# Questions for a Charged Helical Surface: A Nanobody against a DUF4276 Protein

The surface to be covered is built mostly from helices, with a nearby loop at its edge. Acidic side chains stand beside aromatic ones, and the loop adds positive charge. It belongs to a DUF4276 domain-containing protein from Bacillales, and the binder is a nanobody, a single antibody domain that reaches its target through three loops, CDR1 to CDR3. Every structure and every binding effect described here is computed; nothing has been measured.

Target sequence: MTTRSLKVLIYGEGPTDIGTVDPSGTWDKGCIVKLIERINSNVQLDFISPPRKEEISHIPIIPIRGRKKFRGHGAIINKLVLYGRKKHFNYDLVIYYGDTDKEAGAKNTRLNAKKESEEAYRQAFEAFDFFQVNGIPVIPLRMLESWLLADPNSFAQAFRRHIQLPNDPEYLWGDKHNPSSNYPKHVLKRVLSQLNQVPSNITFCQIVEHMDLETLKRRCPISFSPFINCAQDKIK

Starting nanobody sequence: EVQLVESGGGLVQTGDSLRLSCAASGSTYFKWSAAWFRQAPGKQRELVARVTFSDRTEYADFAKVRFTISRDTAKQTVYLQMSSLRPEDTAVYYCAVDFLGKRYWGQGTQVTVSS

Predicted complex (target, then binder):
Amino acid sequence: MTTRSLKVLIYGEGPTDIGTVDPSGTWDKGCIVKLIERINSNVQLDFISPPRKEEISHIPIIPIRGRKKFRGHGAIINKLVLYGRKKHFNYDLVIYYGDTDKEAGAKNTRLNAKKESEEAYRQAFEAFDFFQVNGIPVIPLRMLESWLLADPNSFAQAFRRHIQLPNDPEYLWGDKHNPSSNYPKHVLKRVLSQLNQVPSNITFCQIVEHMDLETLKRRCPISFSPFINCAQDKIK
Amino acid sequence: EVQLVESGGGLVQTGDSLRLSCAASGSTYFKWSAAWFRQAPGKQRELVARVTFSDRTEYADFAKVRFTISRDTAKQTVYLQMSSLRPEDTAVYYCAVDFLGKRYWGQGTQVTVSS
Repeated sequence: MTTRSLKVLIYGEGPTDIGTVDPSGTWDKGCIVKLIERINSNVQLDFISPPRKEEISHIPIIPIRGRKKFRGHGAIINKLVLYGRKKHFNYDLVIYYGDTDKEAGAKNTRLNAKKESEEAYRQAFEAFDFFQVNGIPVIPLRMLESWLLADPNSFAQAFRRHIQLPNDPEYLWGDKHNPSSNYPKHVLKRVLSQLNQVPSNITFCQIVEHMDLETLKRRCPISFSPFINCAQDKIK
Repeated sequence: EVQLVESGGGLVQTGDSLRLSCAASGSTYFKWSAAWFRQAPGKQRELVARVTFSDRTEYADFAKVRFTISRDTAKQTVYLQMSSLRPEDTAVYYCAVDFLGKRYWGQGTQVTVSS
């Protein structure tokens, strides 16, 4: 059986969900990368070590169609693509992870989470199209932990115990400063505690290893479905 | 979910013009990628024209001179202006939209060009 290989430039803002790169360039892959690697077992992904934030932060944002500039996620993709061109990288695919963690102390009353996810993905697709690169945006609606909480079977397989998970993981929200709230990081920490586990890259990768992607599409349709639909189309 | 409805097809004579319309509903469809495809009986569906996420246009060779794709994001509508129609343009014309990593298709509108 011939395994196809794709060379990938990847970047994500915020903490370490794609993993950490030390100053020597050594990369400890995060759970998002492990999730992406599971999408098509017939395709091997050969990652270029992701840039650190300081390697792309000063790259200018260029205008779209004359005078407009990229905004939000599109601005970051602009910097990532120009970074790859400056380094003369050859790659088949660009993957962008957007960190959307919201301030826990502010009550989120937005009436249109669907519109916000649509706008975030639109920004990313616009930038990928403008630069004519083959791109996959990965943008959880609130934070990655909501995706991690979506499939009870992944916990059963990873930790060999059945556990009750929230009914609507994508809509979890609460006070960041109250460990008992429905803030997704706190919920995941409490669930893992019941399993004698702690939040870590190791435990997140174990959950990801056993995720059923169709269950995730059903349980997190607002932000996981756009990601996985795009990824399944592009990783062939 | 995105629903697409094509209109503007019909029976016309060689040399005539038609404007096809594709109305999209069920989303905040402002700058998604949209395209027209066509399919004659017994043939594979083929791209006619596309307007991309960044407003670039792409045309099949047979369409470059005679057809123009455009969109009105306020009306959530995509158009195909067809000029100098020929019998070989006879086909069902389909609208397609790429939205959130997935492609959606309309039901199609028949264009028939008589001699």

Residues are counted straight along each chain, not by an antibody scheme. On the target, Glu118, Tyr121, Arg122, Phe125, Glu126, Asp129 and Phe130 are helical, as are Pro226, Asn229 and Cys230; Ile64, Arg65 and Lys68 lie in loops. In the starting model, the binder's Trp32 (CDR1) covers Tyr121, Arg122 and Phe125. Its CDR2 gathers around Asp129, while Asp55 pairs with the target's Arg65. From CDR3, Phe99 and Leu100 reach Glu118. This design is the first current lead, and each round changes whichever design then holds that place.

## F99L

Problem: Phe99 sits in CDR3. Can leucine, also greasy but without a ring, replace it?

Solution: F99L is predicted to be severely damaging, so the current lead stays. Phe99 lies against the target's Glu118; with Leu99 the model finds no placement it can trust. A likely reason is the loss of the broad aromatic face.

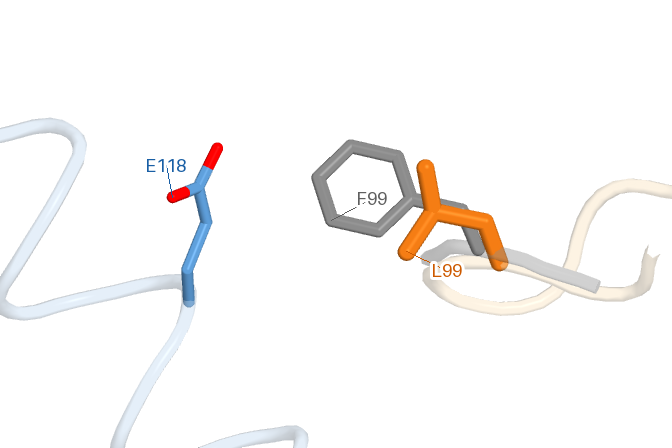
The F99L replacement near the target's Glu118, with the old side chain in gray, the new one in orange and the target in blue. In every panel, a dashed line is a polar contact in that particular model; a bond that most other predictions lack is treated as absent in the text.

## S27T

Problem: Ser27 lies at the start of CDR1. What does one extra methyl group do there?

Solution: The threonine version is predicted to bind more weakly, and the current lead is kept. Ser27 only grazes the target's Glu118, and Thr27 has no lasting contact. In CDR2, Phe53 gains a backbone hydrogen bond to Asp129 while Ser54 loses its packing against that residue. These small exchanges don't clearly explain the result.

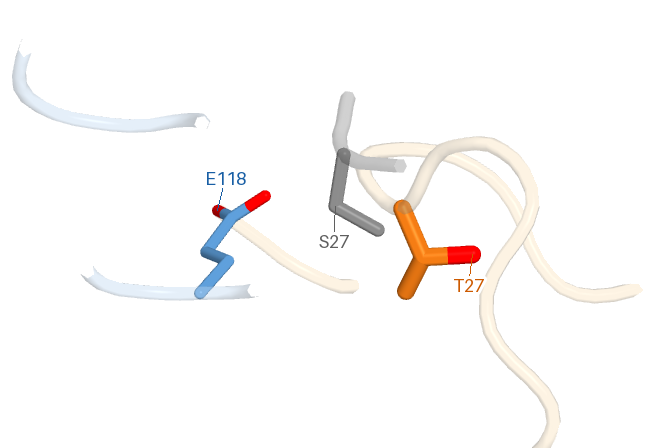
The S27T replacement beside the target's Glu118.

## F53Y

Problem: Phe53 is in CDR2. What if its ring gains a hydroxyl group?

Solution: F53Y is predicted to be advantageous, and Tyr53 enters the current lead. The ring touches Phe125 and Asp129 of the target both before and after. Nearby, the binder's Lys31 now rests against Arg122, although their like charges should repel. Tyrosine may suit this spot because it stays aromatic while adding polarity beside acidic residues.

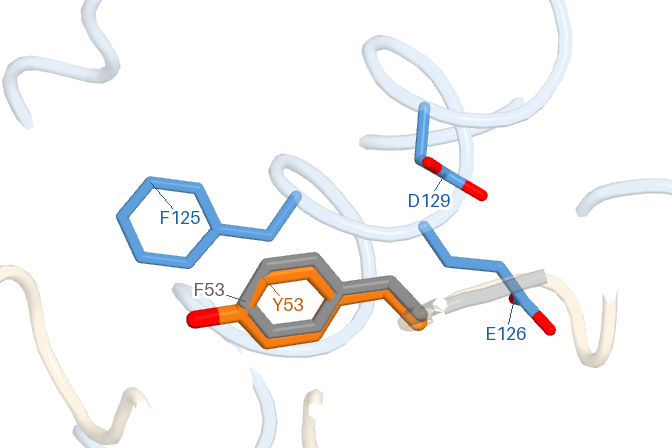
The F53Y replacement with the target's Phe125, Glu126 and Asp129.

## K31I, F99Y and G101F

Problem: This round changes Lys31 in CDR1 and both Phe99 and Gly101 in CDR3. Do larger, greasier or more polar rings pay their way?

Solution: Together the three replacements make the binder much less likely to bind, by the model, and none is carried forward. Ile31 loses the contact Lys31 had with the target's Arg122. Tyr99 still covers Glu118 and adds a hydrogen bond to it, while Phe101 fills out against Phe125, Asn229 and Cys230, which Gly101 merely grazes. Leu100, however, lets go of Tyr121. The added contacts evidently don't compensate, and the round can't say which replacement does the harm.

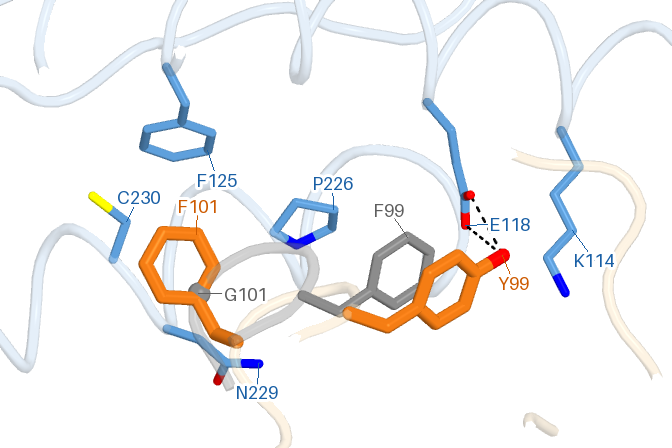
The G101F and F99Y replacements among the target's Lys114, Glu118, Phe125, Pro226, Asn229 and Cys230.

## Y29L, F30S and A34R

Problem: All three positions belong to CDR1, and none holds the target firmly. Can replacements there matter at all?

Solution: The trio is predicted to be helpful, and all three join Tyr53 in the current lead. Tyr29 had only a fleeting contact with the target's Glu118; Leu29, Ser30 and Arg34 make no lasting one. The only other listed change is a loss, of Ser54's packing against Asp129. The contacts therefore don't explain the gain. It may come from the loop itself, but that is a guess, and the credit can't be divided.

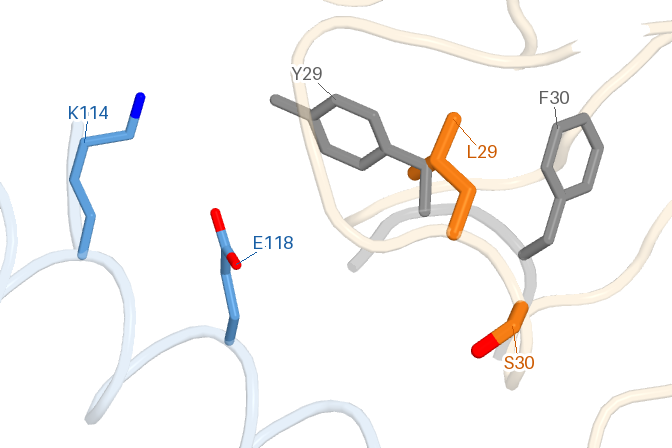
The Y29L and F30S replacements near the target's Lys114 and Glu118.

## L100F

Problem: Leu100 sits in CDR3, next to Phe99. Would a bigger, aromatic side chain do better?

Solution: L100F is predicted to bind far more weakly, and Leu100 remains. Leucine touches Glu118, Tyr121 and Pro226 on the target. Phenylalanine keeps all three and adds Ser117 and Ile222, so a count of neighbors would point the wrong way. Perhaps the larger ring is too bulky for this place, though the contacts alone don't show it.

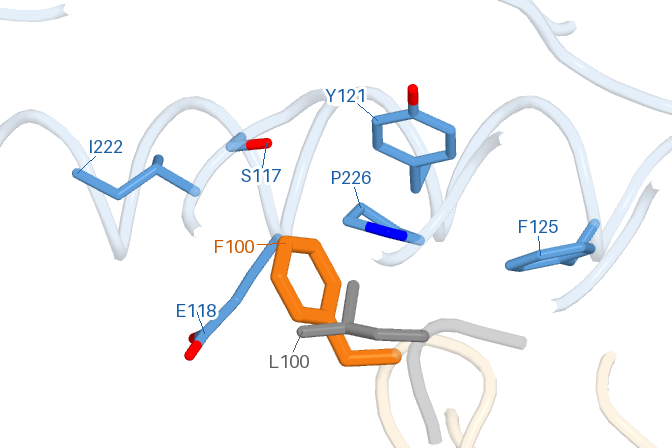
The L100F replacement with the target's Ser117, Glu118, Tyr121, Phe125, Ile222 and Pro226.

## G101H

Problem: Gly101, in CDR3, has no side chain. Is there something for histidine to find?

Solution: G101H is predicted to be harmless but no improvement, so glycine stays in the current lead. Gly101 only skims Phe125, Pro226, Asn229 and Cys230. His101 settles against Asn229, Cys230 and Asp233 of the target and hydrogen-bonds to Asp233. Meanwhile Thr52 in CDR2 loses its packing against Asp129. The new polar contact may simply be offset by losses elsewhere.

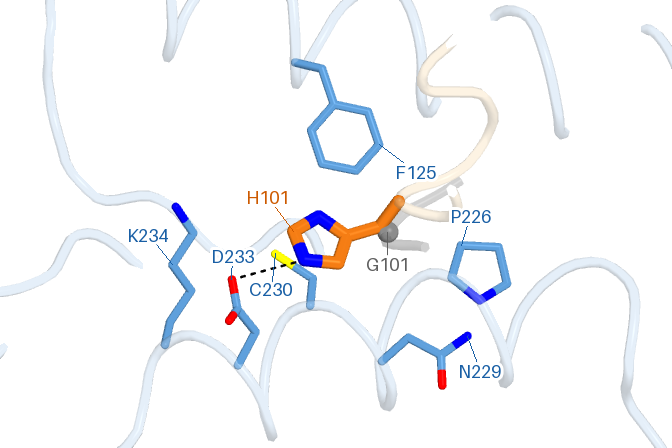
The G101H replacement with the target's Phe125, Pro226, Asn229, Cys230, Asp233 and Lys234.

## S54F

Problem: Ser54 is a small, polar CDR2 residue. What happens when a large greasy ring takes its place?

Solution: The replacement is predicted to be tolerated, with binding about level, and the current lead keeps Ser54. Serine hydrogen-bonds to the target's Asp129, through its backbone as well, and touches Phe130. Phe54 instead meets Ile64, Glu126 and Phe130, and its backbone bonds to Arg65. Around it, Arg50 forms a salt bridge with Asp129 as Arg56 gives one up, and Thr52 loses its contacts there. Greasy contact seems to be traded for polar contact at roughly even value.

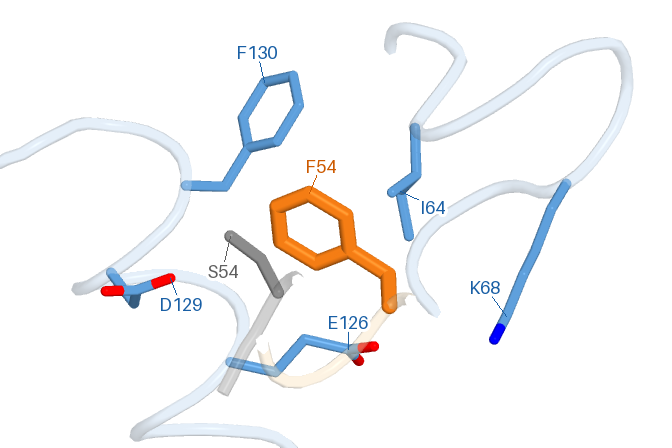
The S54F replacement with the target's Ile64, Lys68, Glu126, Asp129 and Phe130.

## F99L on the changed background

Problem: The current lead now carries Tyr53 and the CDR1 trio. Does leucine at 99 fare differently in this setting?

Solution: F99L is again predicted to be strongly harmful, and Phe99 stays. Its contact with the target's Glu118 disappears, and Trp32 in CDR1 also loses Phe125. Leucine's smaller, ringless side chain again looks like a poor stand-in, now in two backgrounds.

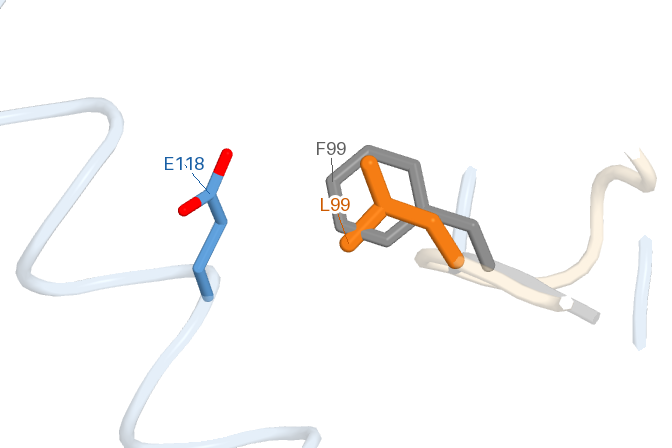
The F99L replacement in the later background, near the target's Glu118.

## F99M

Problem: Methionine is longer and more flexible than leucine. Can it fill the place of Phe99?

Solution: F99M is less likely to bind, by the model, and isn't kept, though its predicted penalty is milder than leucine's. Met99 has no lasting hold on Glu118, and Trp32 loses Phe125 once more. Thr28 moves against Glu118, while Lys31 comes near the target's Lys68, a pairing of like charges. Length without aromaticity doesn't seem to be enough.

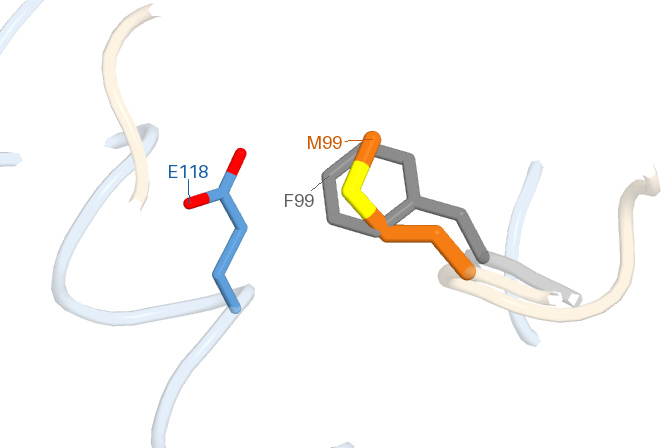
The F99M replacement near the target's Glu118.

## T52S, Y53F and S54A

Problem: Three neighbors in CDR2 are trimmed at once, each losing a methyl or a hydroxyl group. How much does the loop depend on them?

Solution: The set is predicted to be tolerated, neither gaining nor losing, and the current lead is unchanged. Ser52 keeps the hydrogen bond to the target's Asp129, and Phe53 keeps Tyr53's contacts with Phe125, Glu126 and Asp129. Ala54 gives up serine's hydrogen bonds to Asp129. In apparent compensation, Arg50 forms a salt bridge with Asp129 and Arg56 bonds to the backbone of Phe130. Opposing effects could hide within the trio.

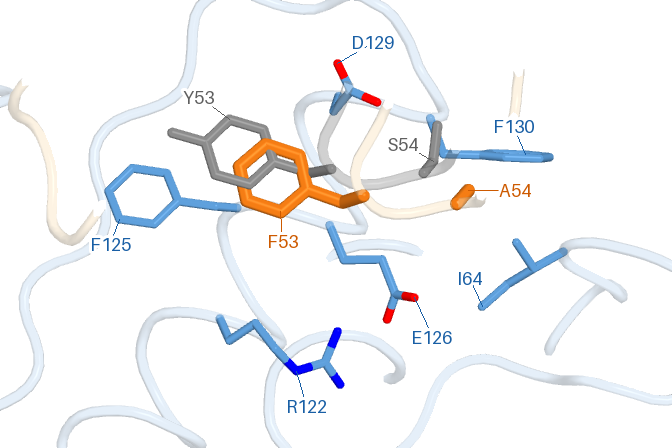
The Y53F and S54A replacements with the target's Ile64, Arg122, Phe125, Glu126, Asp129 and Phe130.

## R56H, F99T and L100D

Problem: One CDR2 arginine and two greasy CDR3 residues give way to histidine, threonine and aspartate. Does the interface survive?

Solution: The combination is predicted to be severely damaging, and nothing is carried forward. In the current lead, Arg56 pairs with the target's Asp129, Phe99 covers Glu118, and Leu100 touches Glu118, Tyr121 and Pro226. The model can't settle the altered binder reliably. Placing Asp100 near the equally negative Glu118 may contribute, but no single replacement can be blamed.

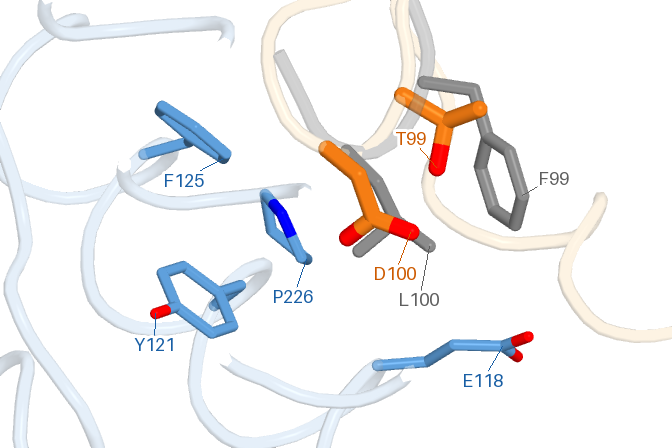
The L100D and F99T replacements laid onto the earlier design's pose, with the target's Glu118, Tyr121, Phe125 and Pro226.

## Y53R

Problem: Tyr53 lies among acidic target residues. Shouldn't a positive charge do better?

Solution: Y53R is predicted to be harmful, and tyrosine stays. Arg53 does form a salt bridge with Asp129, plus a backbone hydrogen bond, and still touches Phe125. Yet contact with Glu126 goes, and both Thr52 and Ser54 lose their hydrogen bonds to Asp129. The new charge pair probably fails to repay the lost ring and the disturbed neighbors.

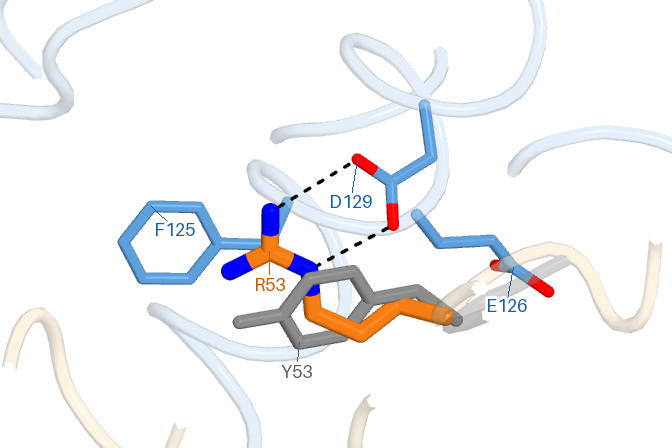
The Y53R replacement with the target's Phe125, Glu126 and Asp129.

## T52I

Problem: Thr52 is a CDR2 residue with both a methyl and a hydroxyl group. What if it becomes wholly greasy?

Solution: The isoleucine version is predicted to bind more weakly, so the current lead keeps Thr52. Ile52 still touches the target's Asp129 but can't hydrogen-bond to it through its side chain. Ser54 also loses its bonds to Asp129, though Arg50 gains a salt bridge there. A greasy side chain is a plausible mismatch for a charged partner.

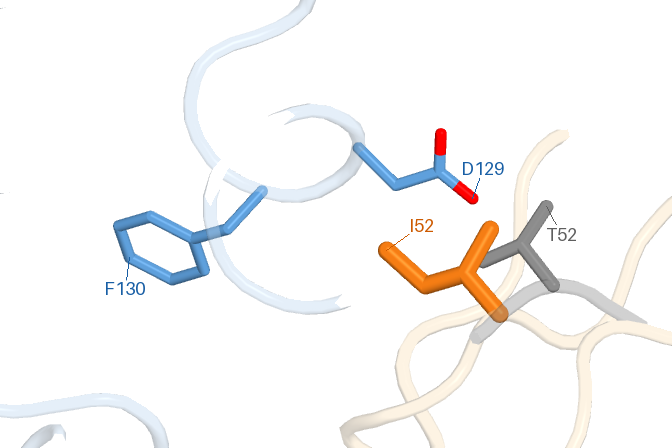
The T52I replacement with the target's Asp129 and Phe130.

## T52V, Y53T and F99G

Problem: Two CDR2 side chains are cut down, and CDR3 loses its Phe99 ring entirely. Can the rest of the binder hold on?

Solution: This version is much less likely to bind, by the model, and all three replacements are dropped. Thr52 and Tyr53 had held Asp129, with Tyr53 also covering Phe125 and Glu126, and Phe99 had covered Glu118. No dependable placement remains. Losing so much side chain is a reasonable explanation, but the shares can't be separated.

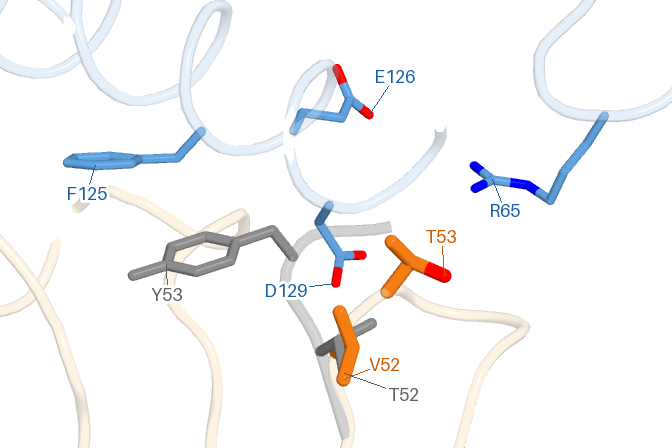
The Y53T and T52V replacements laid onto the earlier design's pose, with the target's Arg65, Phe125, Glu126 and Asp129.

## S54D

Problem: Ser54 hydrogen-bonds to Asp129, itself an acid. What becomes of the loop when residue 54 is also acidic?

Solution: S54D is predicted to be advantageous, and Asp54 enters the current lead. It gives up serine's bonds to Asp129, lies against the target's Ile64, and makes a backbone hydrogen bond to Arg65. Arg50 takes over a salt bridge to Asp129, while Arg56 loses its own and Thr52 its contacts. Phe54 brought much the same rearrangement without a gain, so the helpful difference may be the negative charge near positive Arg65.

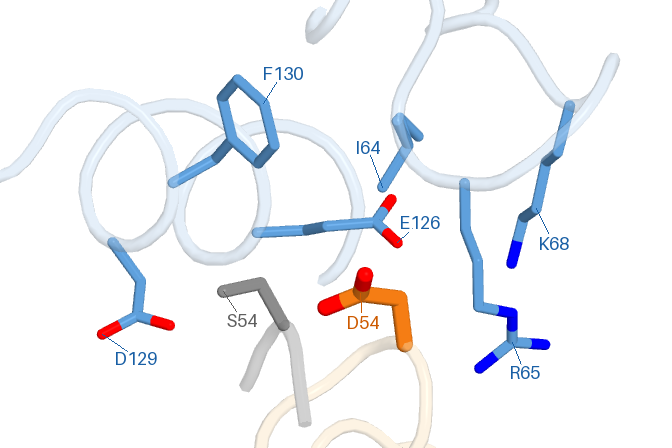
The S54D replacement with the target's Ile64, Arg65, Lys68, Glu126, Asp129 and Phe130.

## F99Q

Problem: Glu118 is polar. Might a polar, uncharged glutamine serve it better than Phe99?

Solution: F99Q is predicted to be severely harmful, and Phe99 remains. Its contact with Glu118 is replaced by no placement the model can trust. The ability to hydrogen-bond apparently doesn't make up for the missing ring.

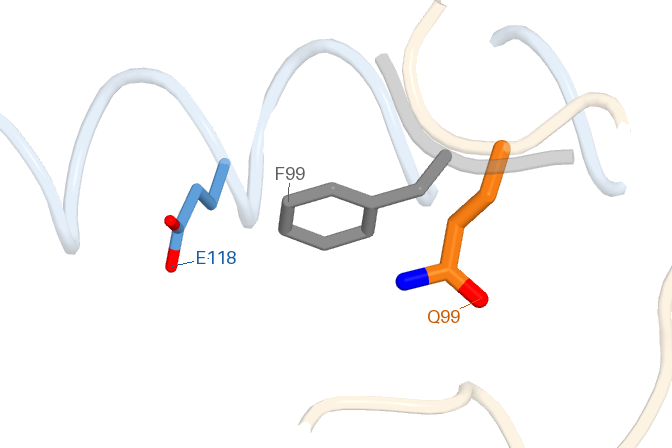
The F99Q replacement near the target's Glu118.

## The best design

The overall best is the current lead after S54D. It carries Y29L, F30S, A34R, F53Y and S54D, and is predicted to bind far more tightly than the starting nanobody.

Best nanobody sequence: EVQLVESGGGLVQTGDSLRLSCAASGSTLSKWSRAWFRQAPGKQRELVARVTYDDRTEYADFAKVRFTISRDTAKQTVYLQMSSLRPEDTAVYYCAVDFLGKRYWGQGTQVTVSS

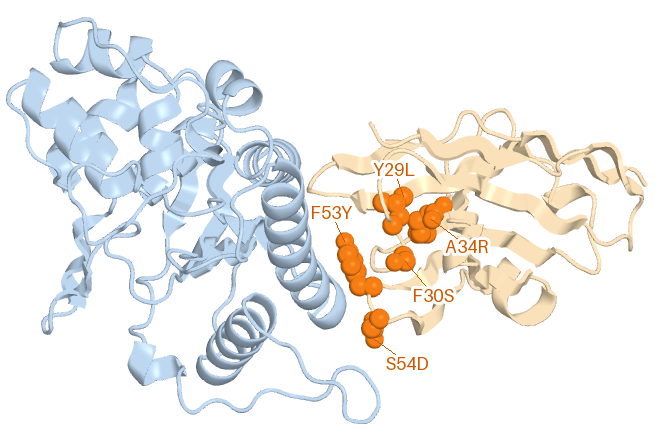
The whole final complex, target in pale blue and binder in pale orange, with side chains that differ from the start as orange spheres.

## What this target wants from a binder

The predictions favor phenylalanine at 99, against the target's Glu118. Leucine, methionine and glutamine each weaken predicted binding on their own; tyrosine, threonine and glycine fail only in combinations, so their own effects stay open. At 100, leucine is favored beside Glu118, Tyr121 and Pro226. Phenylalanine is harmful there despite touching more, while aspartate is untested alone.

In CDR2, position 53 favors tyrosine, an aromatic side chain with a polar edge, over Arg122, Phe125, Glu126 and Asp129. Phenylalanine is weaker in the direct comparison, though tolerated within a trio, and arginine is worse. Position 54 favors aspartate near Arg65; phenylalanine is merely tolerated, as is alanine within its trio. Arg50 then supplies the positive charge for Asp129. At 52, threonine beats isoleucine, but that test predates Asp54, after which Thr52 loses its listed contacts.

Trp32 covers Arg122 and Phe125, but no replacement tests it. Gly101 can stay small: histidine gains nothing, and phenylalanine was tried only in a losing combination. Serine is favored over threonine at 27. The CDR1 trio helps as a set, for reasons the contacts don't reveal.

What to avoid, then, is giving up the ring at 99, enlarging residue 100, or trading the ring at 53 for a charge. Above all, extra contacts alone are a poor guide: several replacements here touch more of the target and are still predicted to bind more weakly.